Researcher: The starting design is a nanobody with this sequence: EVQLVESGGGLVQPGGSLRLSCAASGRIDNINYMGWYRQAPGKGRELVAGIRVQDGFAGYADSVKGRFTISRDNAKNTLYLQMNSLRPEDTAVYYCAFYLRRPPGPPPPFTAYWGQGTLVTVSS

Its target is a lipoic acid-binding regulatory protein from Thermodesulfobacteriota: MTDSSADNSTGTPCRPEINYPCIWEYRVIGTDRQRLTEIIMSACEPAVPTIRDGNRSSQGRYCSVNATVEVSSEDMRLAIFARISNNPEIKLVI

Backbone model:
Amino acid sequence: MTDSSADNSTGTPCRPEINYPCIWEYRVIGTDRQRLTEIIMSACEPAVPTIRDGNRSSQGRYCSVNATVEVSSEDMRLAIFARISNNPEIKLVI
Amino acid sequence: EVQLVESGGGLVQPGGSLRLSCAASGRIDNINYMGWYRQAPGKGRELVAGIRVQDGFAGYADSVKGRFTISRDNAKNTLYLQMNSLRPEDTAVYYCAFYLRRPPGPPPPFTAYWGQGTLVTVSS
Repeated sequence: MTDSSADNSTGTPCRPEINYPCIWEYRVIGTDRQRLTEIIMSACEPAVPTIRDGNRSSQGRYCSVNATVEVSSEDMRLAIFARISNNPEIKLVI
Repeated sequence: EVQLVESGGGLVQPGGSLRLSCAASGRIDNINYMGWYRQAPGKGRELVAGIRVQDGFAGYADSVKGRFTISRDNAKNTLYLQMNSLRPEDTAVYYCAFYLRRPPGPPPPFTAYWGQGTLVTVSS
């Protein structure tokens, strides 16, 4: 119930709970599929993601990669998000 | 702190349309990314669409591309999801999320705000 947050979870509006550990999916968009895979693998270390290519338009400048990985906490989930999104080769991570 | 409130869900027939809205209860600065997720009963949370605030670049899950459009109102920090050609498999609770880059300080460098969800039911 209690944590170090000054907000006190009993006074915070209800929000959906994510029950950790869980499998979380990231969709990562950029211009170079091999680089996206390398970036995702590094961001998830020491966890090992399952990586799948997303649909690709042969006409598009962008490609996508889906990655699923077990995350043990919200901190881990957001740290992975941050490592991916902070890389300038990444157009969008969702 | 600030909370997000989704609205616009409801019951609709296959082939119908709905427009979801997500508004913040207060002012939020430094939003970098906004997105929609959904969760069907007995399934994990699935990404639907996301938008980068800086330039409006939008990305979609393959299952909704061409049918759903993500957009935002810059003046009010309101996020929208226009859902057309709805199918029974789109039935889920839809959640919005805003991702903020935090100033230098303790990790993680992002904070995510989530809404409480709005139910969309697509059934004949």

How does the nanobody sit?

Modeller: Every structure and binding effect here is computed, not measured. Numbering runs sequentially along each chain, without an antibody scheme. The binder's CDR3 lays Y99 and F110 against the target helix carrying L78, F81 and A82, with CDR1's Y33 alongside. In CDR2, D55 forms a salt bridge with target K91, and F57 rests on target I29, Y62, K91 and L92. The framework covers target P16 and W24, and its D62 pairs with target R27.

Researcher: Would Y99→W/F110→V in the binder help or hurt the interaction?

Modeller: Hurt, badly, by prediction. Both original CDR3 rings touch target F81, and the variant has no reliable pose. Enlarging one while removing the other may spoil the fit, though neither swap can be blamed alone. The start remains the running best.

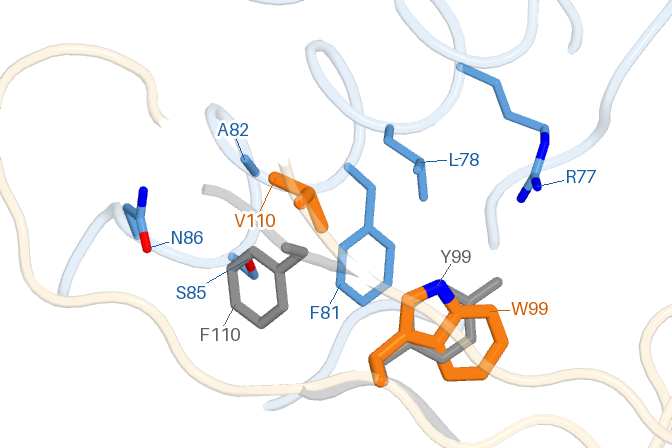
Y99→W/F110→V laid onto the earlier pose near target L78, F81 and A82, with old side chains gray, new ones orange and target residues blue. Each close-up shows one of several predicted models, with close polar atoms joined by dashes; the text goes by what most predictions agree on, which may be fewer bonds.

Researcher: Is Y33→V predicted to strengthen or weaken binding?

Modeller: To strengthen it greatly, making this the running best. In CDR1, valine keeps tyrosine's contacts with target F81 and L92 but gives up S85, while binder L47 leaves target E25. A compact hydrophobic side chain probably fits this nonpolar patch better.

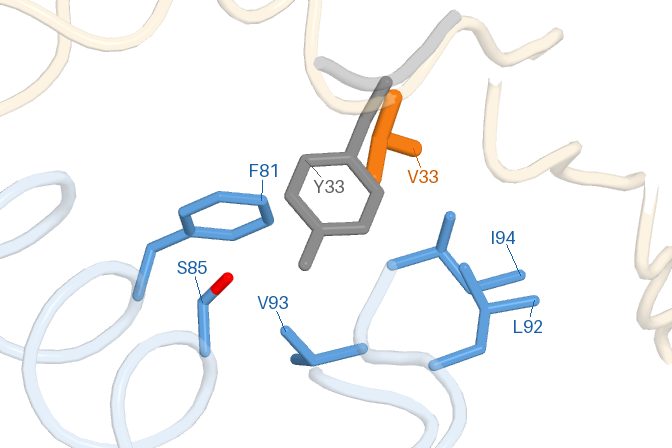
Y33→V beside target F81, S85 and L92.

Researcher: Briefly, G50→D/R101→F/A112→H and binding?

Modeller: Predicted to impair it severely, so all are dropped. Beforehand, CDR2's G50 grazes target L92 and I94, while in CDR3, R101 hydrogen-bonds to target N86 and A112 brushes target L78. No dependable pose emerges afterwards. Charge beside hydrophobic residues is one possible cause.

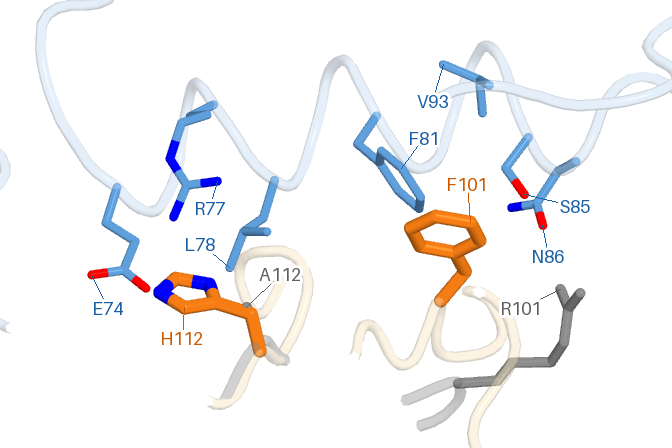
R101→F/A112→H laid onto the earlier pose near target L78 and N86.

Researcher: Does A112→V weaken binding?

Modeller: No, predicted binding looks unaffected. Valine settles against target L78, which alanine hardly reaches, but the extra packing brings no evident gain. Alanine stays.

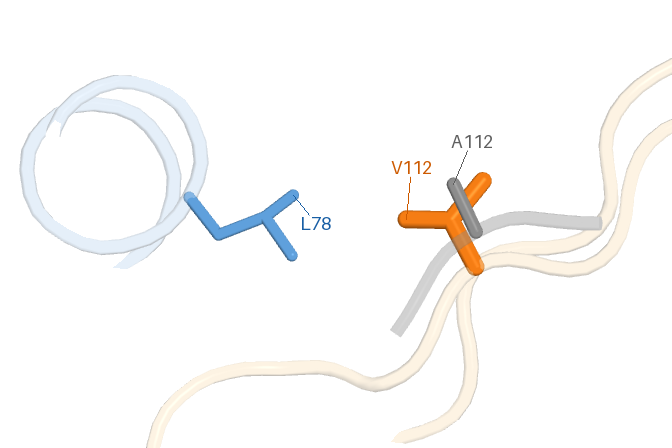
A112→V beside target L78.

Researcher: Would R101→K/A112→D help or hurt?

Modeller: Neither, really, in the prediction, so the running best stands. Aspartate packs against target L78 and forms salt bridges with R15 and R77, though near the target's negative E74. Lysine loses arginine's hydrogen bond to target N86. Gains and losses may cancel.

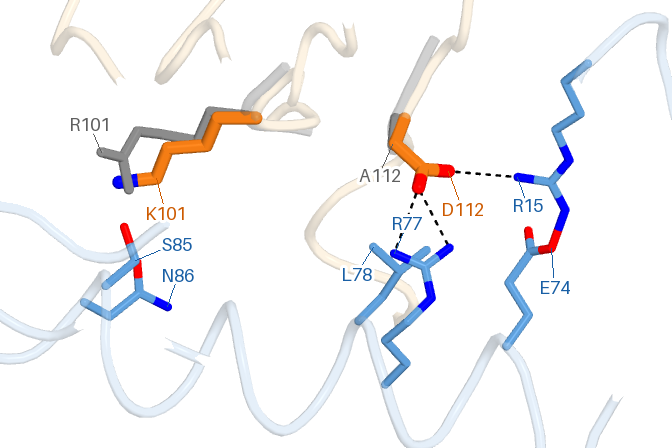
R101→K/A112→D with target R15, E74, R77, L78 and N86.

Researcher: Is N32→D/P108→A/A112→D expected to strengthen or weaken binding?

Modeller: Expected to strengthen it, and all are carried forward. CDR1's D32 turns a faint contact with target S85 into a hydrogen bond. Binder D112 pairs with target R77 and rests on L78, still near E74. In CDR3, A108 gives up proline's packing against target L78 and just grazes A82. Some framework contacts with target W24 and I18 also go. The polar gains plausibly outweigh these losses, but no swap is isolated.

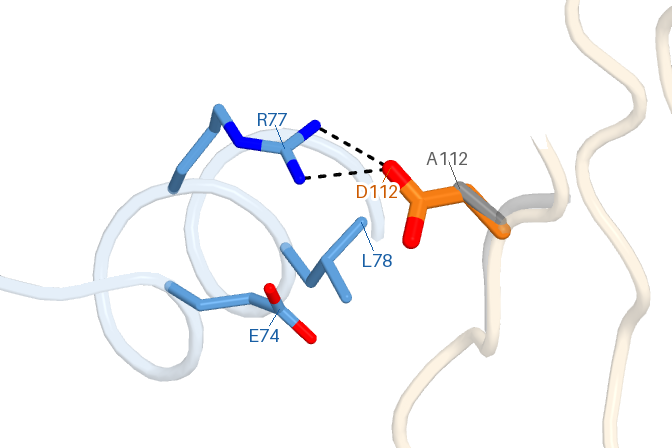
A112→D among target E74, R77 and L78.

Researcher: Briefly, G50→D/T111→R?

Modeller: Modelled binding is sharply impaired, and neither is kept. Binder G50 lies lightly against target L92 and I94, and CDR3's T111 against target L78. The variant cannot be placed with confidence. Aspartate at 50 is again suspect, but again has company.

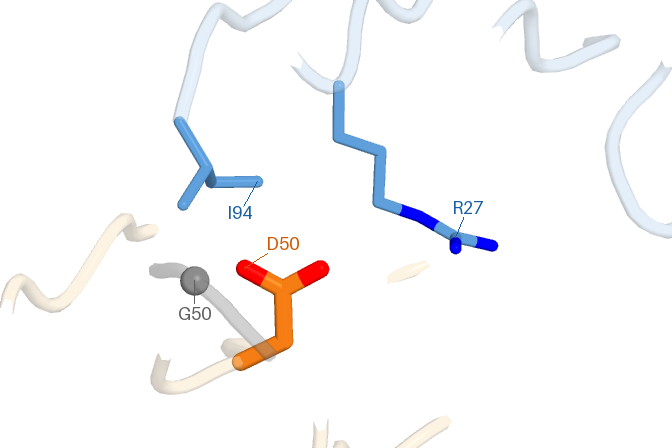
G50→D near target R27 and I94.

Researcher: Does A58→T/F110→Y weaken binding?

Modeller: No, it is predicted to strengthen it, and becomes the running best. Tyrosine keeps the ring against target F81 and A82, trades packing on S85 for L78 and N86, and hydrogen-bonds to N86. Binder R52 also gains hydrogen bonds to target S85. CDR2's position 58 only skims target L92 either way, so the tyrosine hydroxyl is an appealing explanation, though the swaps are not separated.

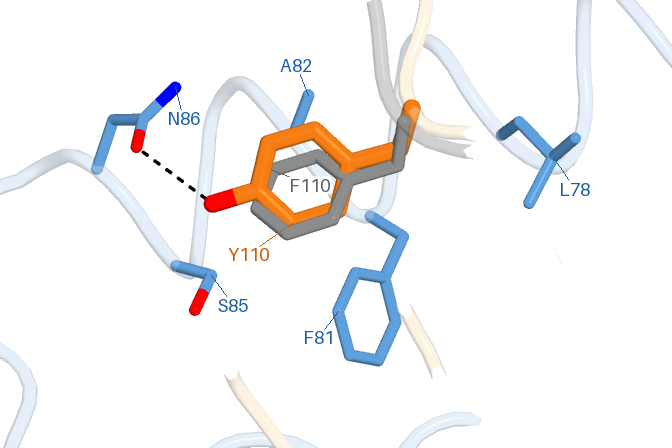
F110→Y against target F81, A82 and N86.

Researcher: Would G50→K/I51→M/R101→G help or hurt?

Modeller: Hurt greatly, as computed, so none is retained. CDR2's G50 and I51 originally sit just within reach of target L92, and binder R101 bonds to target N86. With no trustworthy new pose, crowding at 50 and the missing arginine are only candidate causes.

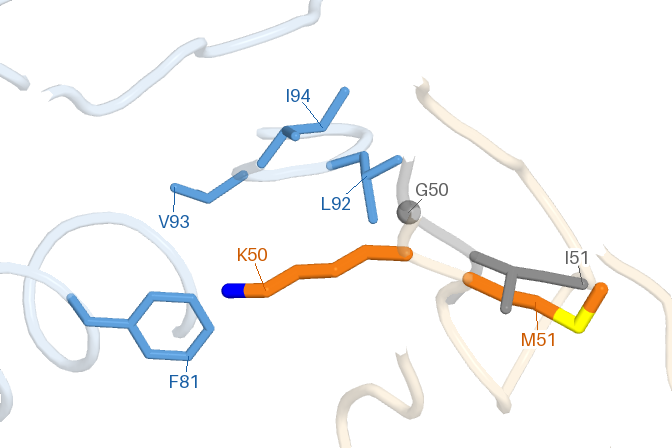
G50→K/I51→M near target L92, V93 and I94.

Researcher: Is Q54→S predicted to strengthen or weaken binding?

Modeller: Neither; predicted binding stays about the same. This CDR2 position makes no lasting target contact with either side chain. Glutamine stays.

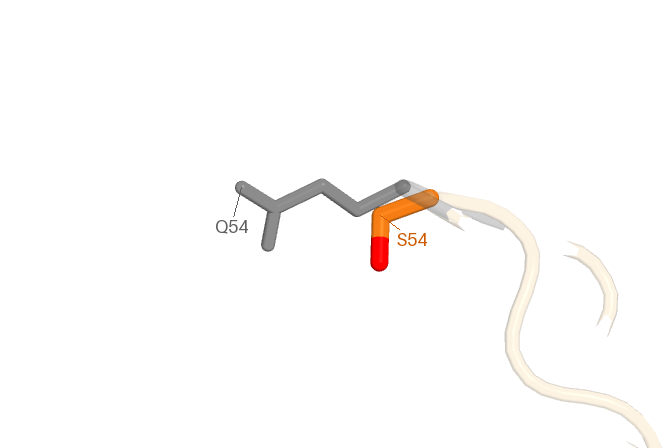
Q54→S, with no target residue close enough to draw.

Researcher: And R101→L?

Modeller: It impairs predicted binding and is dropped. Leucine's side chain cannot replace arginine's hydrogen bond to target N86 and finds no stable contact. Binder Y110 loses its bond to that asparagine too, suggesting that arginine supports a small polar network.

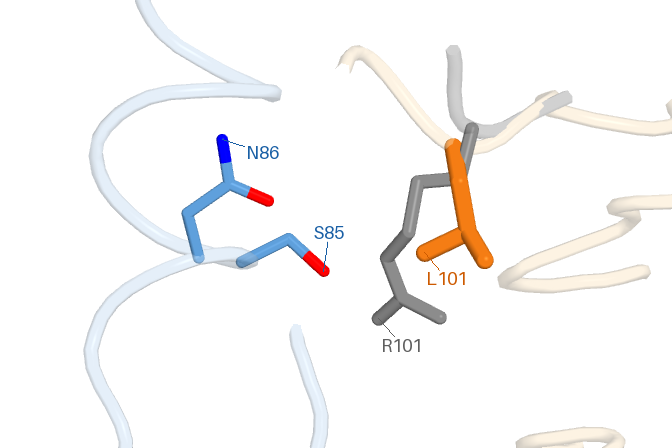
R101→L near target S85 and N86.

Researcher: Does I31→V weaken binding?

Modeller: No, modelled binding looks unchanged. Neither residue at this CDR1 position holds onto the target. Binder D112 gains a backbone hydrogen bond to target R15 without apparent benefit, and isoleucine stays.

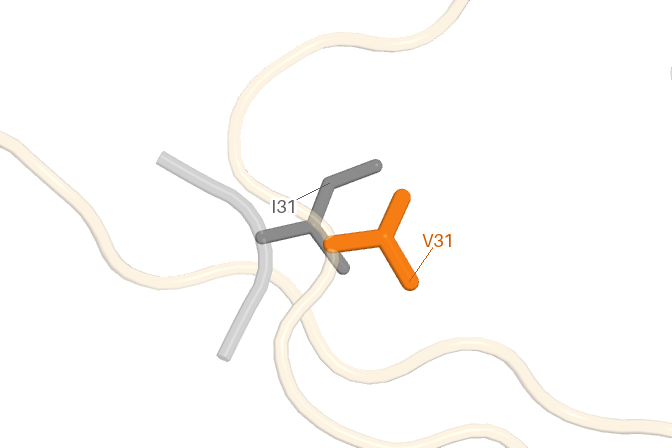
I31→V, with no target residue near enough to show.

Researcher: Would P103→G/P107→G help or hurt?

Modeller: Help, by prediction, giving a new running best. Neither CDR3 proline touches the target consistently; afterwards G103 still doesn't, and G107 only brushes target N86. Their neighbours gain, however: the backbones of binder P106 and A108 hydrogen-bond to target N86, and binder Y110 to target S85. Glycine allows backbone angles that proline forbids, which may let the loop settle against the helix.

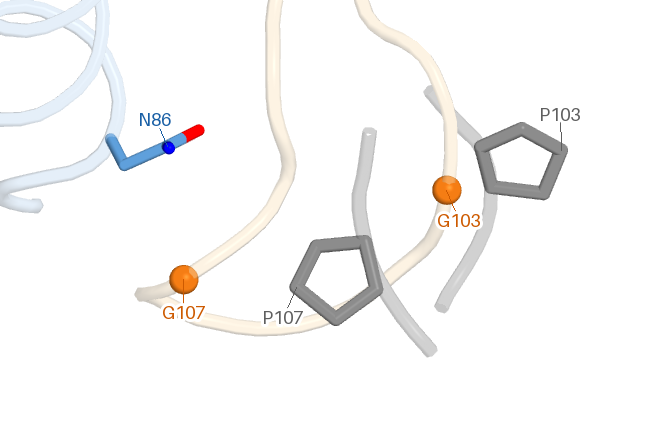
P103→G/P107→G near target N86, with the old binder laid onto the new pose.

Researcher: Is G50→N/Y110→H predicted to strengthen or weaken binding?

Modeller: Predicted to weaken it greatly, so both are discarded. Asparagine actually gains packing against target L92 and I94 and a hydrogen bond to V93's backbone. Histidine stays on target F81 and A82 but lacks tyrosine's bonds to S85 and N86. Binder D62 also loses its salt bridge to target R27, and binder A108 its bond to target N86. These losses seem to dominate.

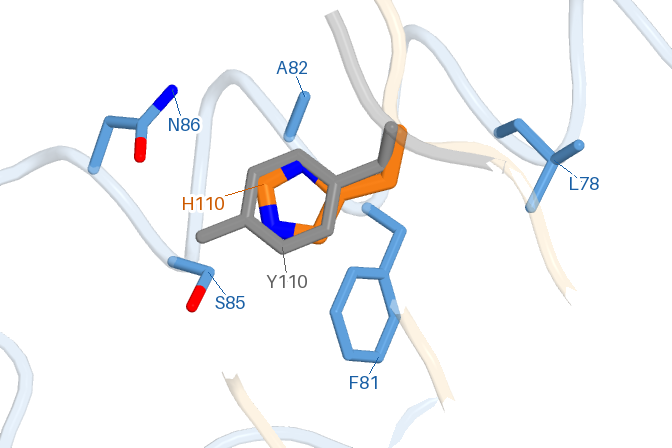
Y110→H beside target F81, A82, S85 and N86.

Researcher: Briefly, R52→D/Y110→E and binding?

Modeller: Heavily impaired in the prediction; the running best stands. CDR2's R52 hydrogen-bonds to target S85 and the backbones of S85, I90 and K91, whereas aspartate merely grazes K91 and L92. Glutamate abandons tyrosine's contacts for target L78, and CDR3's backbone bonds to target N86 vanish. Carboxylates cannot donate hydrogen bonds, which probably contributes.

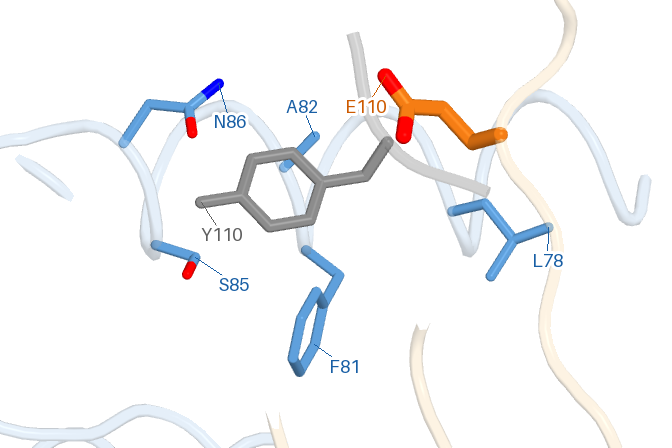
Y110→E with target L78, F81, S85 and N86.

Researcher: Does R52→Y/Y110→I weaken binding?

Modeller: Yes, predicted binding falls steeply, and neither is kept. Tyrosine at 52 loses arginine's bonds and scarcely reaches target K91 and L92. Isoleucine covers target F81 and A82 without hydrogen bonding. Binder R101 replaces D32 in bonding to target S85, and binder L47 shifts from target E25 and Y26 to I94. Even without added negative charge, losing both original side chains appears costly.

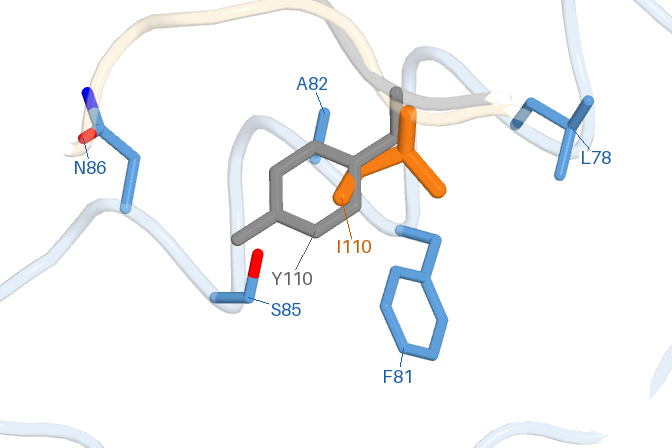
Y110→I beside target F81, A82, S85 and N86.

Researcher: Which design is best overall?

Modeller: The one carrying N32→D/Y33→V/A58→T/P103→G/P107→G/P108→A/F110→Y/A112→D. It has a confidently modelled interface and is predicted to bind far better than the start.

Its sequence is: EVQLVESGGGLVQPGGSLRLSCAASGRIDNIDVMGWYRQAPGKGRELVAGIRVQDGFTGYADSVKGRFTISRDNAKNTLYLQMNSLRPEDTAVYYCAFYLRRGPGPGAPYTDYWGQGTLVTVSS

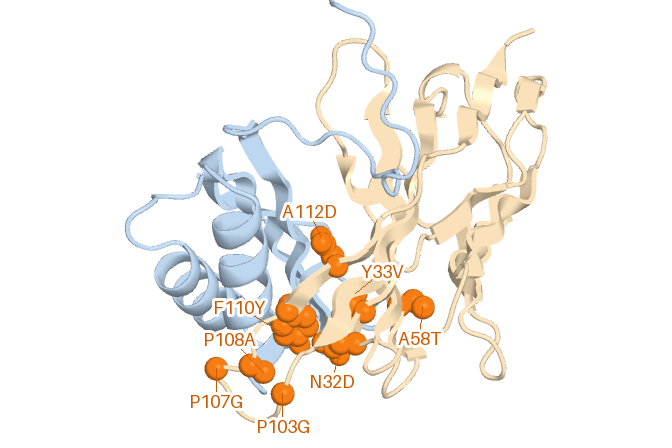
The whole final complex, target pale blue and binder pale orange, with side chains that differ from the start as orange spheres.

Researcher: What does this target want from a binder?

Modeller: The predictions favor hydrophobic cover for target L78, F81 and L92, using a compact valine at binder position 33 and aromatics at 57, 99 and 110. Around target S85 and N86, they favor hydrogen bonds from binder D32, R52, R101, Y110 and a CDR3 backbone with fewer prolines. Binder aspartates 55, 62 and 112 meet the target's positive side chains, while the framework covers target P16 and W24. Single swaps support V33 and R101 most directly; the rest is inferred from contacts or combined swaps.

The predictions argue against a bulky ring at binder position 33, a nonpolar residue at 101, or replacing R52 and Y110 together. They also favor leaving G50 alone, since every variant changing it fares far worse, though always alongside other swaps.